The target is a TonB C-terminal domain-containing protein from Kozakia baliensis, possibly just one domain of it: MAPRIAAPPAPPEKQEKPGCTAPTPTYPASARVMHEQGIAVLALTLAPGGRIQSSSIARSSGYDDLDDAALSIAGHLSCQNTGSEPAQLSLPVNFRLHR

The starting binder is an antibody Fv, numbered sequentially along each chain: VH: EVQLQQSGPELVKPGASVKMSCKASGYTFTSYLMHWVKQKPGQGLEWIGYIIPPIDLAKYNEKFKGKATLTSDKSSSTAYMELSSLTSEDSAVYYCARQPSFRYWGQGTLVTVSA VL: DIVMTQSPATLSVTPGDRVSLSCRASQSVKNMLHWYRQKSHESPRLLIKYASVLASGIPSRFSGSGSGSDFTLSINSVEPEDVGVYYCQNSYEEPLTFGSGTKLEIK

Predicted starting complex, target first:
């Protein structure tokens, strides 16, 4: 039996690089009082489909409480990974105090 | 290694004041808030406030304003708490704890107010 | 003030049991919630920070979950050394507040 030739498959839905969008992290009260600002960079491993397998600090903001706050958002990230293998990515989390 | 070493137990009379200390080592004292927490015997934990060591400025739980006075001495890396007008309700263990998320605690200072 | 309500007040278990301790905030604290264990005559010890991040040096049998106003601390195989009182703590807004505690006992 010859394979059924279906209608041409649609092009891949979307050529997405692995990536995440993050909610704005809650600014720690201690960091606000101490006027701490900076960028913590998360290192993430994304399973196929985008579930986070692991997260860690790749580059510290210079402040323990900002780094902890950045790590705490890992479970709340919206991530995509349309590949068949785990993906590694860096996600900067920016903490700025505004007037 | 971070350590918070608190002063020893105090037995004091009602109406008196007591001043206790929390000496920090193993980190830059002026980079972190120092908090104080009360625990009456057999009871839970109650937040008193914190001191901002670089500027020696305190912020208090409203419940403890007028009771507790928080200060610090950055040259000795030491935080202090003074309790005034002591009553039996002030008999408790008092802890210092360093932000964030109170990873480090002192061993506690027992205050016993007894006539 | 944010009231932190813990249940049960006392939990009696056998070593090896899986247990869950509940903490409810009177309003959202987002993920700014920490868990401590206090053994008799000792200072509290941080177990879980920011609802779900295991603190340094804490055994992997401990885990935390939840966000907003409902949080759970889980111990997947209780050991005798886990006896103590467990407190949750709001760090979202001042005054910082602790729950009344859950006492964990061995039967």
């Amino acid at each position: 039996m010859a394979p059924r030739i279906a209608a041409p498959p649609a092009p891949p839905e979307k050529q997405e690089k692995p990536g995440c969008t993050a909610p704005t992290p809650t600014y720690p009260a201690s960091a606000r009082v101490m006027h701490e600002q900076g960028i913590a960079v998360l290192a993430l491993t994304l399973a196929p489909g985008g579930r986070i397998q692991s997260s860690s600090i790749a580059r510290s903001s210079g402040y323990d409480d900002l780094d902890d706050a950045a790590l705490s958002i890992a479970g709340h990230l919206s991530c995509q990974n349309t590949g068949s293998e785990p993906a590694q990515l860096s996600l900067p989390v920016n903490f700025r105090l505004h007037r | 290694e971070v350590q918070l070493q608190q002063s020893g137990p105090e037995l004091v009379k009602p109406g008196a004041s007591v001043k206790m200390s929390c000496k920090a080592s193993g980190y830059t004292f002026t980079s972190y808030l120092m908090h104080w927490v009360k625990q009456k015997p057999g009871q839970g934990l109650e937040w008193i406030g914190y001191i901002i060591p670089p500027i020696d400025l305190a912020k208090y739980n409203e419940k403890f304003k007028g009771k507790a006075t928080l200060t610090s001495d950055k040259s000795s890396s030491t935080a202090y708490m003074e309790l005034s007008s002591l009553t039996s309700e002030d008999s408790a263990v008092y802890y210092c704890a360093r932000q964030p998320s109170f990873r480090y605690w002192g061993q506690g200072t027992l205050v016993t107010v007894s006539a | 003030d944010i009231v932190m309500t813990q249940s049960p007040a006392t939990l009696s278990v056998t070593p090896g049991d899986r247990v869950s301790l509940s903490c409810r905030a009177s309003q959202s604290v987002k993920n700014m919630l920490h868990w401590y264990r206090q053994k008799s005559h000792e200072s509290p010890r941080l177990l879980i920070k920011y609802a779900s991040v295991l603190a340094s040096g804490i055994p992997s049998r401990f885990s935390g979950s939840g966000s907003g106003s409902d949080f759970t601390l889980s111990i997947n195989s209780v050991e005798p050394e886990d006896v103590g009182v467990y407190y949750c703590q709001n760090s979202y807004e001042e005054p910082l507040t602790f729950g009344s505690g859950t006492k964990l006992e061995i039967k």

The site is mostly helical. The heavy chain meets target S30, V33, M34 and the acidic pair D64 and D65, while the light chain covers D68, S72 and the loop residues T26 and P28. All structures and binding changes here are computed, not measured. Each mutant is compared with the working design, the best one so far.

Q: What does light-chain Y50F do?

A: It is predicted to be harmful. This CDR-L2 tyrosine rests against target D68 and S72, and the mutant has no reliable pose. Phenylalanine lacks only the hydroxyl, which makes no hydrogen bond to the target, so the contacts leave the loss unexplained. Tyrosine stays.

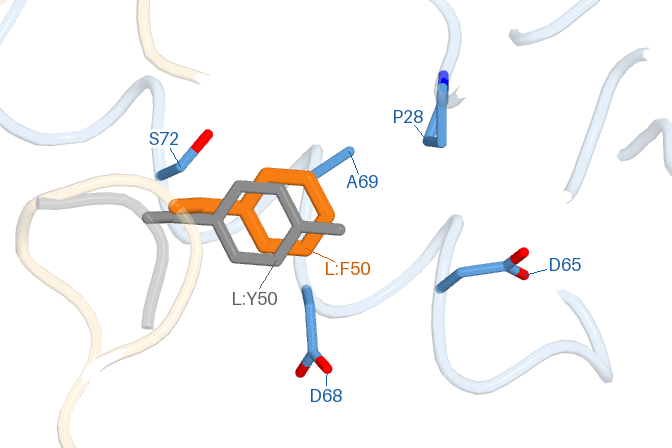
Light-chain Y50F near target D68 and S72, with the old side chain gray, the new one orange and target residues blue. Dashes in these pictures mark polar contacts in a single prediction; the discussion ignores those that don't recur across predictions.

Q: How about heavy-chain Y32E, in CDR-H1?

A: This swap is also predicted to be harmful, and is dropped. The tyrosine hydrogen-bonds to target D64. The mutant cannot be placed with confidence, but a glutamate here would probably be repelled by D64 and its acidic neighbours.

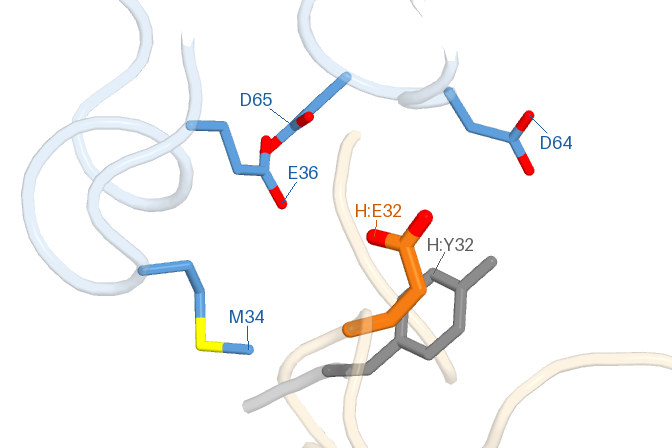
Heavy-chain Y32E with target M34, E36, D64 and D65.

Q: And glutamate in CDR-L3, with light-chain Y92E?

A: The prediction is very harmful, so tyrosine is kept. Its ring lies against target T26, whereas the mutant's position is uncertain. A flexible, charged side chain is presumably a poor substitute for that broad surface.

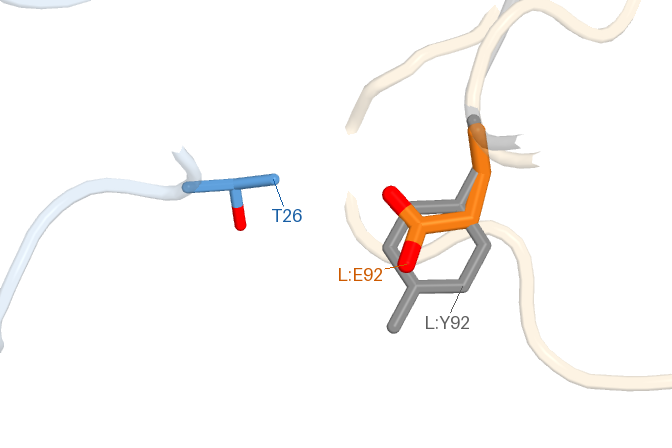
Light-chain Y92E beside target T26, laid onto the working design's pose.

Q: What happens with light-chain N31L, in CDR-L1?

A: It is predicted to be helpful and enters the working design. Asparagine hydrogen-bonds to both the side chain and backbone of target S72. Leucine gives up those bonds and nestles against S72, I73 and H76. The wider nonpolar contact seems to be worth more, even though light-chain M32 loses touch with target P28.

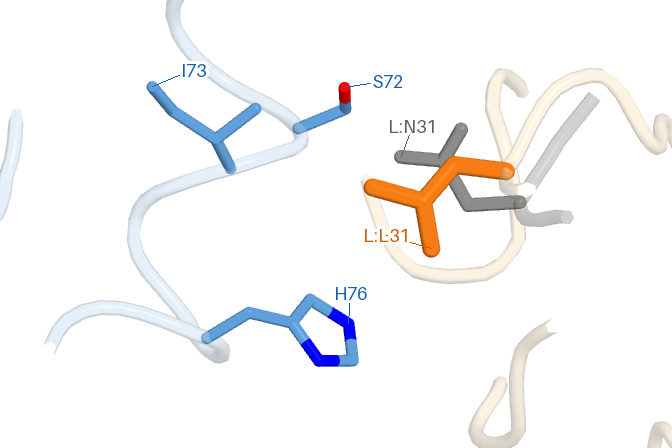
Light-chain N31L with target S72, I73 and H76.

Q: What about its neighbour, with light-chain M32Q?

A: This one is predicted to be very harmful and is discarded. Methionine leans on target T26, and no dependable pose emerges with glutamine. The two are similar in length, which suggests that methionine's greasy character is what matters.

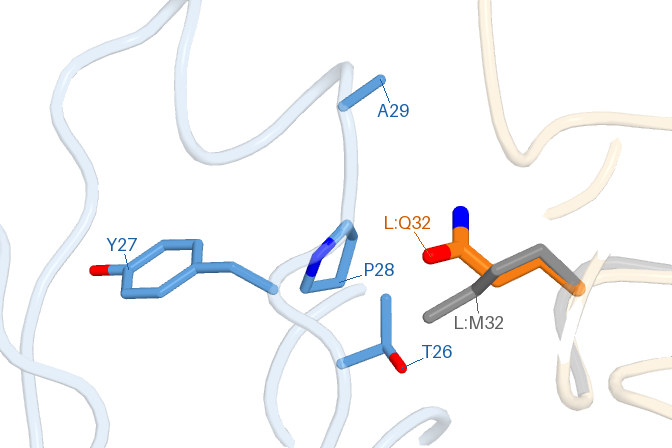
Light-chain M32Q near target T26 to A29, laid onto the working design's pose.

Q: How do heavy-chain L33M and light-chain L31K and V53R fare together?

A: The trio is predicted to be very harmful, and none is kept. Heavy-chain L33 covers target S30, V33 and M34, light-chain L31 covers S72, I73 and H76, and light-chain V53 touches L71 and S72. Putting charges at two nonpolar contacts may be costly, but the mutant has no trustworthy pose and no single swap can be blamed.

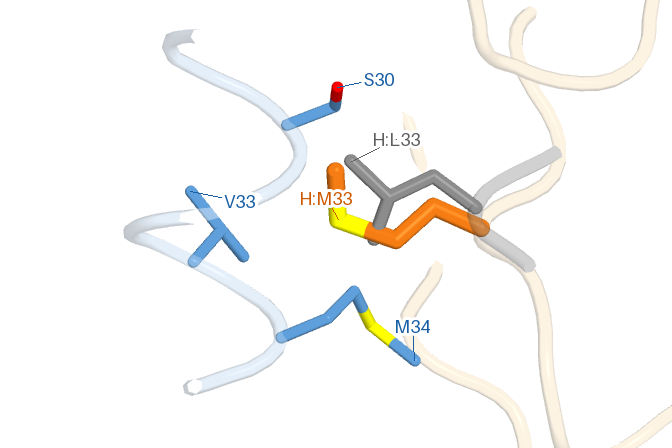
Heavy-chain L33M near target S30, V33 and M34, laid onto the working design's pose.

Q: What does heavy-chain Y50H do in CDR-H2?

A: It too is predicted to be very harmful, so tyrosine remains. The original ring presses on target V33, while the mutant finds no convincing pose. Histidine is smaller and more polar, and probably covers a valine less well.

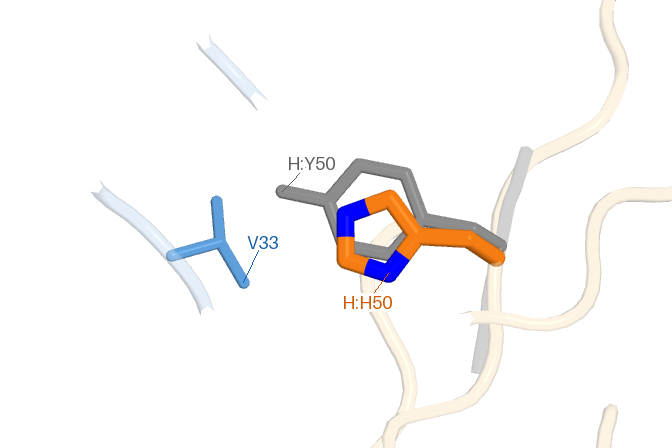
Heavy-chain Y50H beside target V33.

Q: What comes of combining heavy-chain P54S with light-chain S52Q and Y92Q?

A: The combination is predicted to be very harmful and is set aside. Heavy-chain P54 sits against target M34, light-chain S52 grazes S72, and light-chain Y92 rests on T26. The new contacts cannot be modelled reliably. Losing the Y92 ring again is a plausible cause, though the three effects cannot be separated.

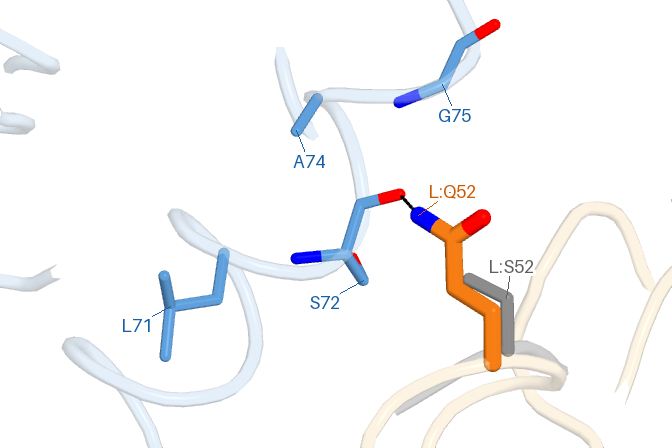
Light-chain S52Q with target L71, S72, A74 and G75.

Q: Back in CDR-H1, what about heavy-chain Y32K?

A: Lysine is predicted to be helpful and is carried forward. The tyrosine's hydrogen bond to target D64 becomes a salt bridge, and light-chain Y50 gains a contact with target P28. Taken with the glutamate result, this suggests that the acidic patch prefers a positive partner.

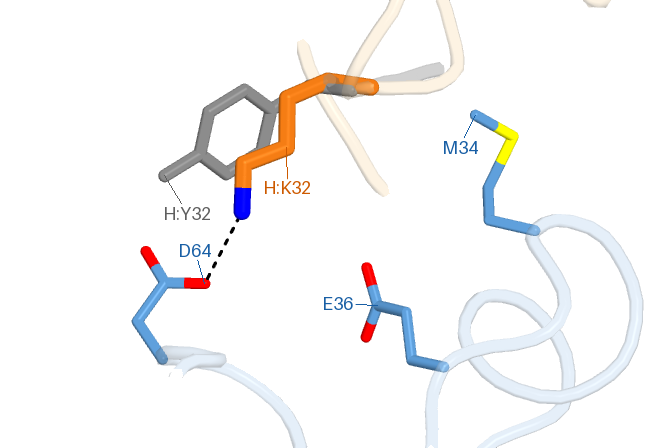
Heavy-chain Y32K with target M34, E36 and D64.

Q: And histidine at the same spot, heavy-chain K32H?

A: The swap is predicted to be harmful, so lysine stays. Histidine loses the bridge to target D64 and only brushes M34, and light-chain Y50 lets go of target P28. Being shorter and mostly uncharged, histidine likely offers the aspartate too little.

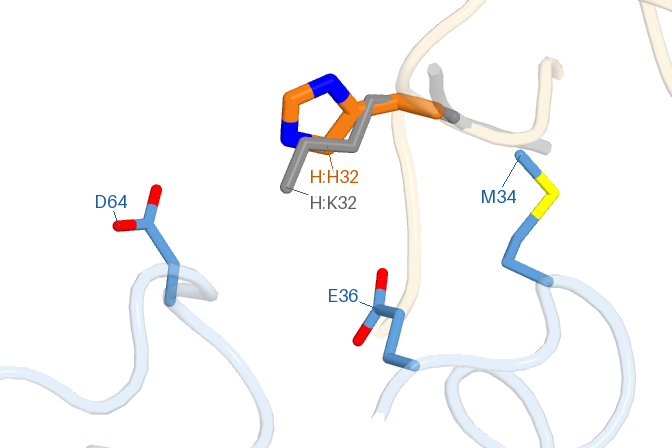
Heavy-chain K32H with target M34, E36 and D64.

Q: What does the isomer swap light-chain L31I do?

A: It is predicted to be very harmful, and leucine is retained. Isoleucine still touches target S72 and H76 but misses I73. It branches closer to the backbone, so shape seems to count as well as greasiness, although one lost contact may not explain so large a drop.

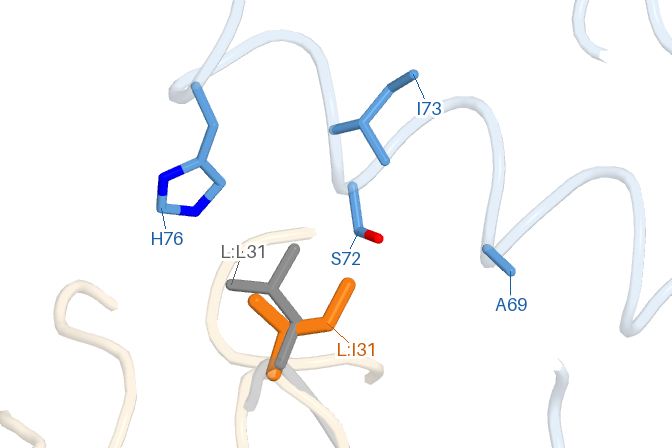
Light-chain L31I with target A69, S72, I73 and H76.

Q: How does light-chain S52N fare in CDR-L2?

A: This swap is predicted to be helpful and joins the working design. Serine hardly reaches target S72, whereas asparagine sits against it and hydrogen-bonds to both its side chain and backbone. Light-chain Y50 also trades its packing on S72 for a backbone hydrogen bond. The slightly longer amide appears well matched to the gap.

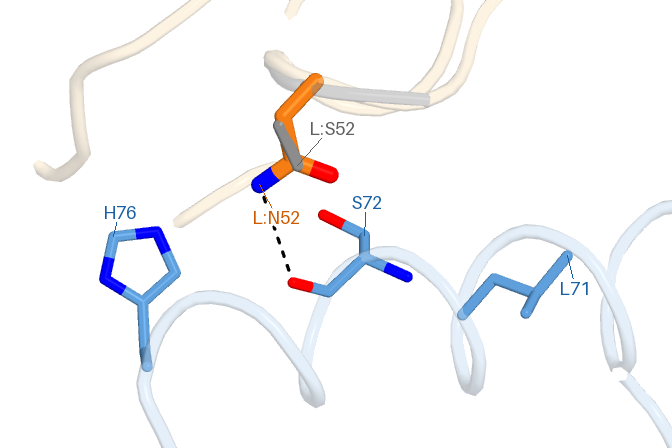
Light-chain S52N with target L71, S72 and H76.

Q: What about heavy-chain T30D and L33E plus light-chain Y50F?

A: Together they are predicted to be very harmful, and all are dropped. Heavy-chain T30 skims target M34, and heavy-chain L33 covers S30, V33 and M34. Light-chain Y50 now lies on P28, D68 and A69 and keeps its backbone bond to S72. The mutant's pose is unresolved. Two new acids beside a greasy patch look unfavorable, but neither is tested alone.

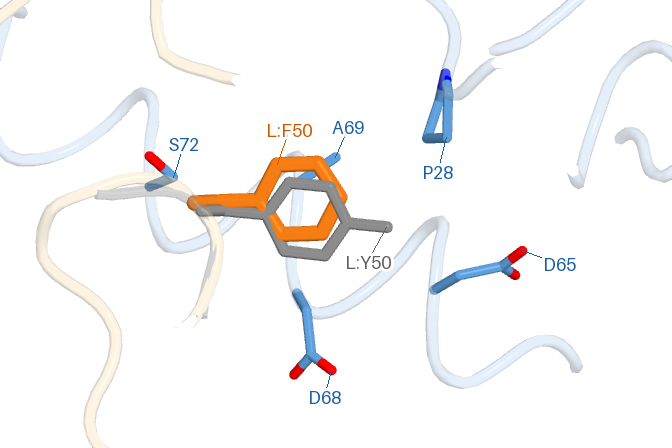
Light-chain Y50F near target P28, D68, A69 and S72, laid onto the working design's pose.

Q: What happens with heavy-chain P100G and light-chain E94F and L96F?

A: The set is predicted to be helpful, and all three are kept. In CDR-L3, neither E94 nor L96 holds a steady target contact. Now F94 lies against target A29 and V33, and F96 against A29. In CDR-H3, P100 by this point only grazes target S30, and glycine only grazes D65.

Elsewhere, heavy-chain K32 adds a salt bridge to target E36, heavy-chain Q99 hydrogen-bonds to E36, and heavy-chain H35 hydrogen-bonds to S30. The rings may fill empty space while glycine lets the loop settle, but the credit belongs to the group.

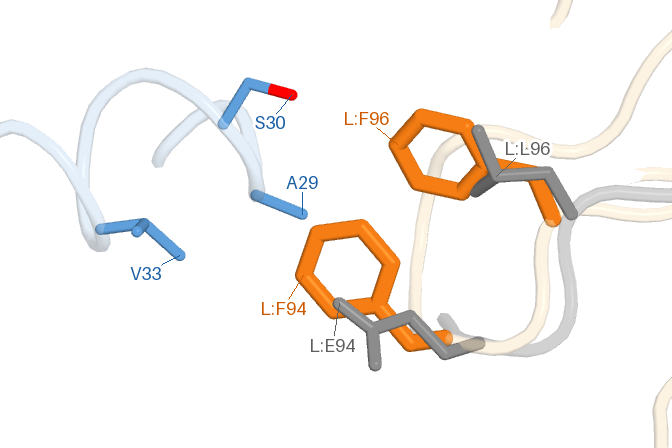
Light-chain E94F and L96F with target A29, S30 and V33.

Q: What does light-chain Y50F do alone in this background?

A: Here it is predicted to be harmless, with no real gain, so tyrosine stays. Phenylalanine keeps the contacts with target P28, D68 and A69 and the backbone hydrogen bond to S72. The same swap is predicted to hurt the starting design, so perhaps the fuller interface tolerates it better. A swap's effect can depend on its surroundings.

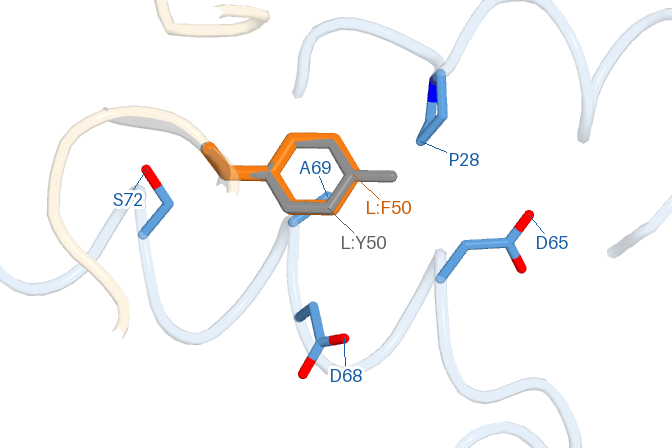
Light-chain Y50F with target P28, D65, D68, A69 and S72.

The best design overall carries heavy-chain Y32K and P100G and light-chain N31L, S52N, E94F and L96F. It has a confidently modelled interface and is predicted to bind far better than the start: VH: EVQLQQSGPELVKPGASVKMSCKASGYTFTSKLMHWVKQKPGQGLEWIGYIIPPIDLAKYNEKFKGKATLTSDKSSSTAYMELSSLTSEDSAVYYCARQGSFRYWGQGTLVTVSA VL: DIVMTQSPATLSVTPGDRVSLSCRASQSVKLMLHWYRQKSHESPRLLIKYANVLASGIPSRFSGSGSGSDFTLSINSVEPEDVGVYYCQNSYEFPFTFGSGTKLEIK

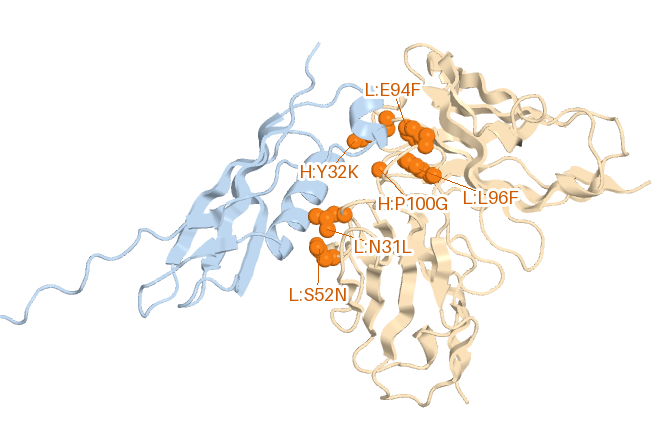
The final complex, with the target pale blue, the binder pale orange and side chains that differ from the start as orange spheres.

So what does this target want? At its acidic residues, the predictions favor positive charge: heavy-chain K32 for target E36 and D64, heavy-chain R98 for D64, and light-chain K49 for D68. Around target A29, V33 and M34 they favor nonpolar cover, supplied by heavy-chain L33, Y50, I52 and P54 and light-chain F94 and F96, with heavy-chain H35 and Q99 adding hydrogen bonds nearby.

Near target S72, the preference is for leucine at light-chain 31 to reach I73 and H76, asparagine at light-chain 52 for hydrogen bonds, and an aromatic ring at light-chain 50. Target T26 suits light-chain M32 and Y92. The predictions argue against glutamate or histidine at heavy-chain 32, isoleucine at light-chain 31, and more polar or charged replacements for the side chains covering target T26 and V33.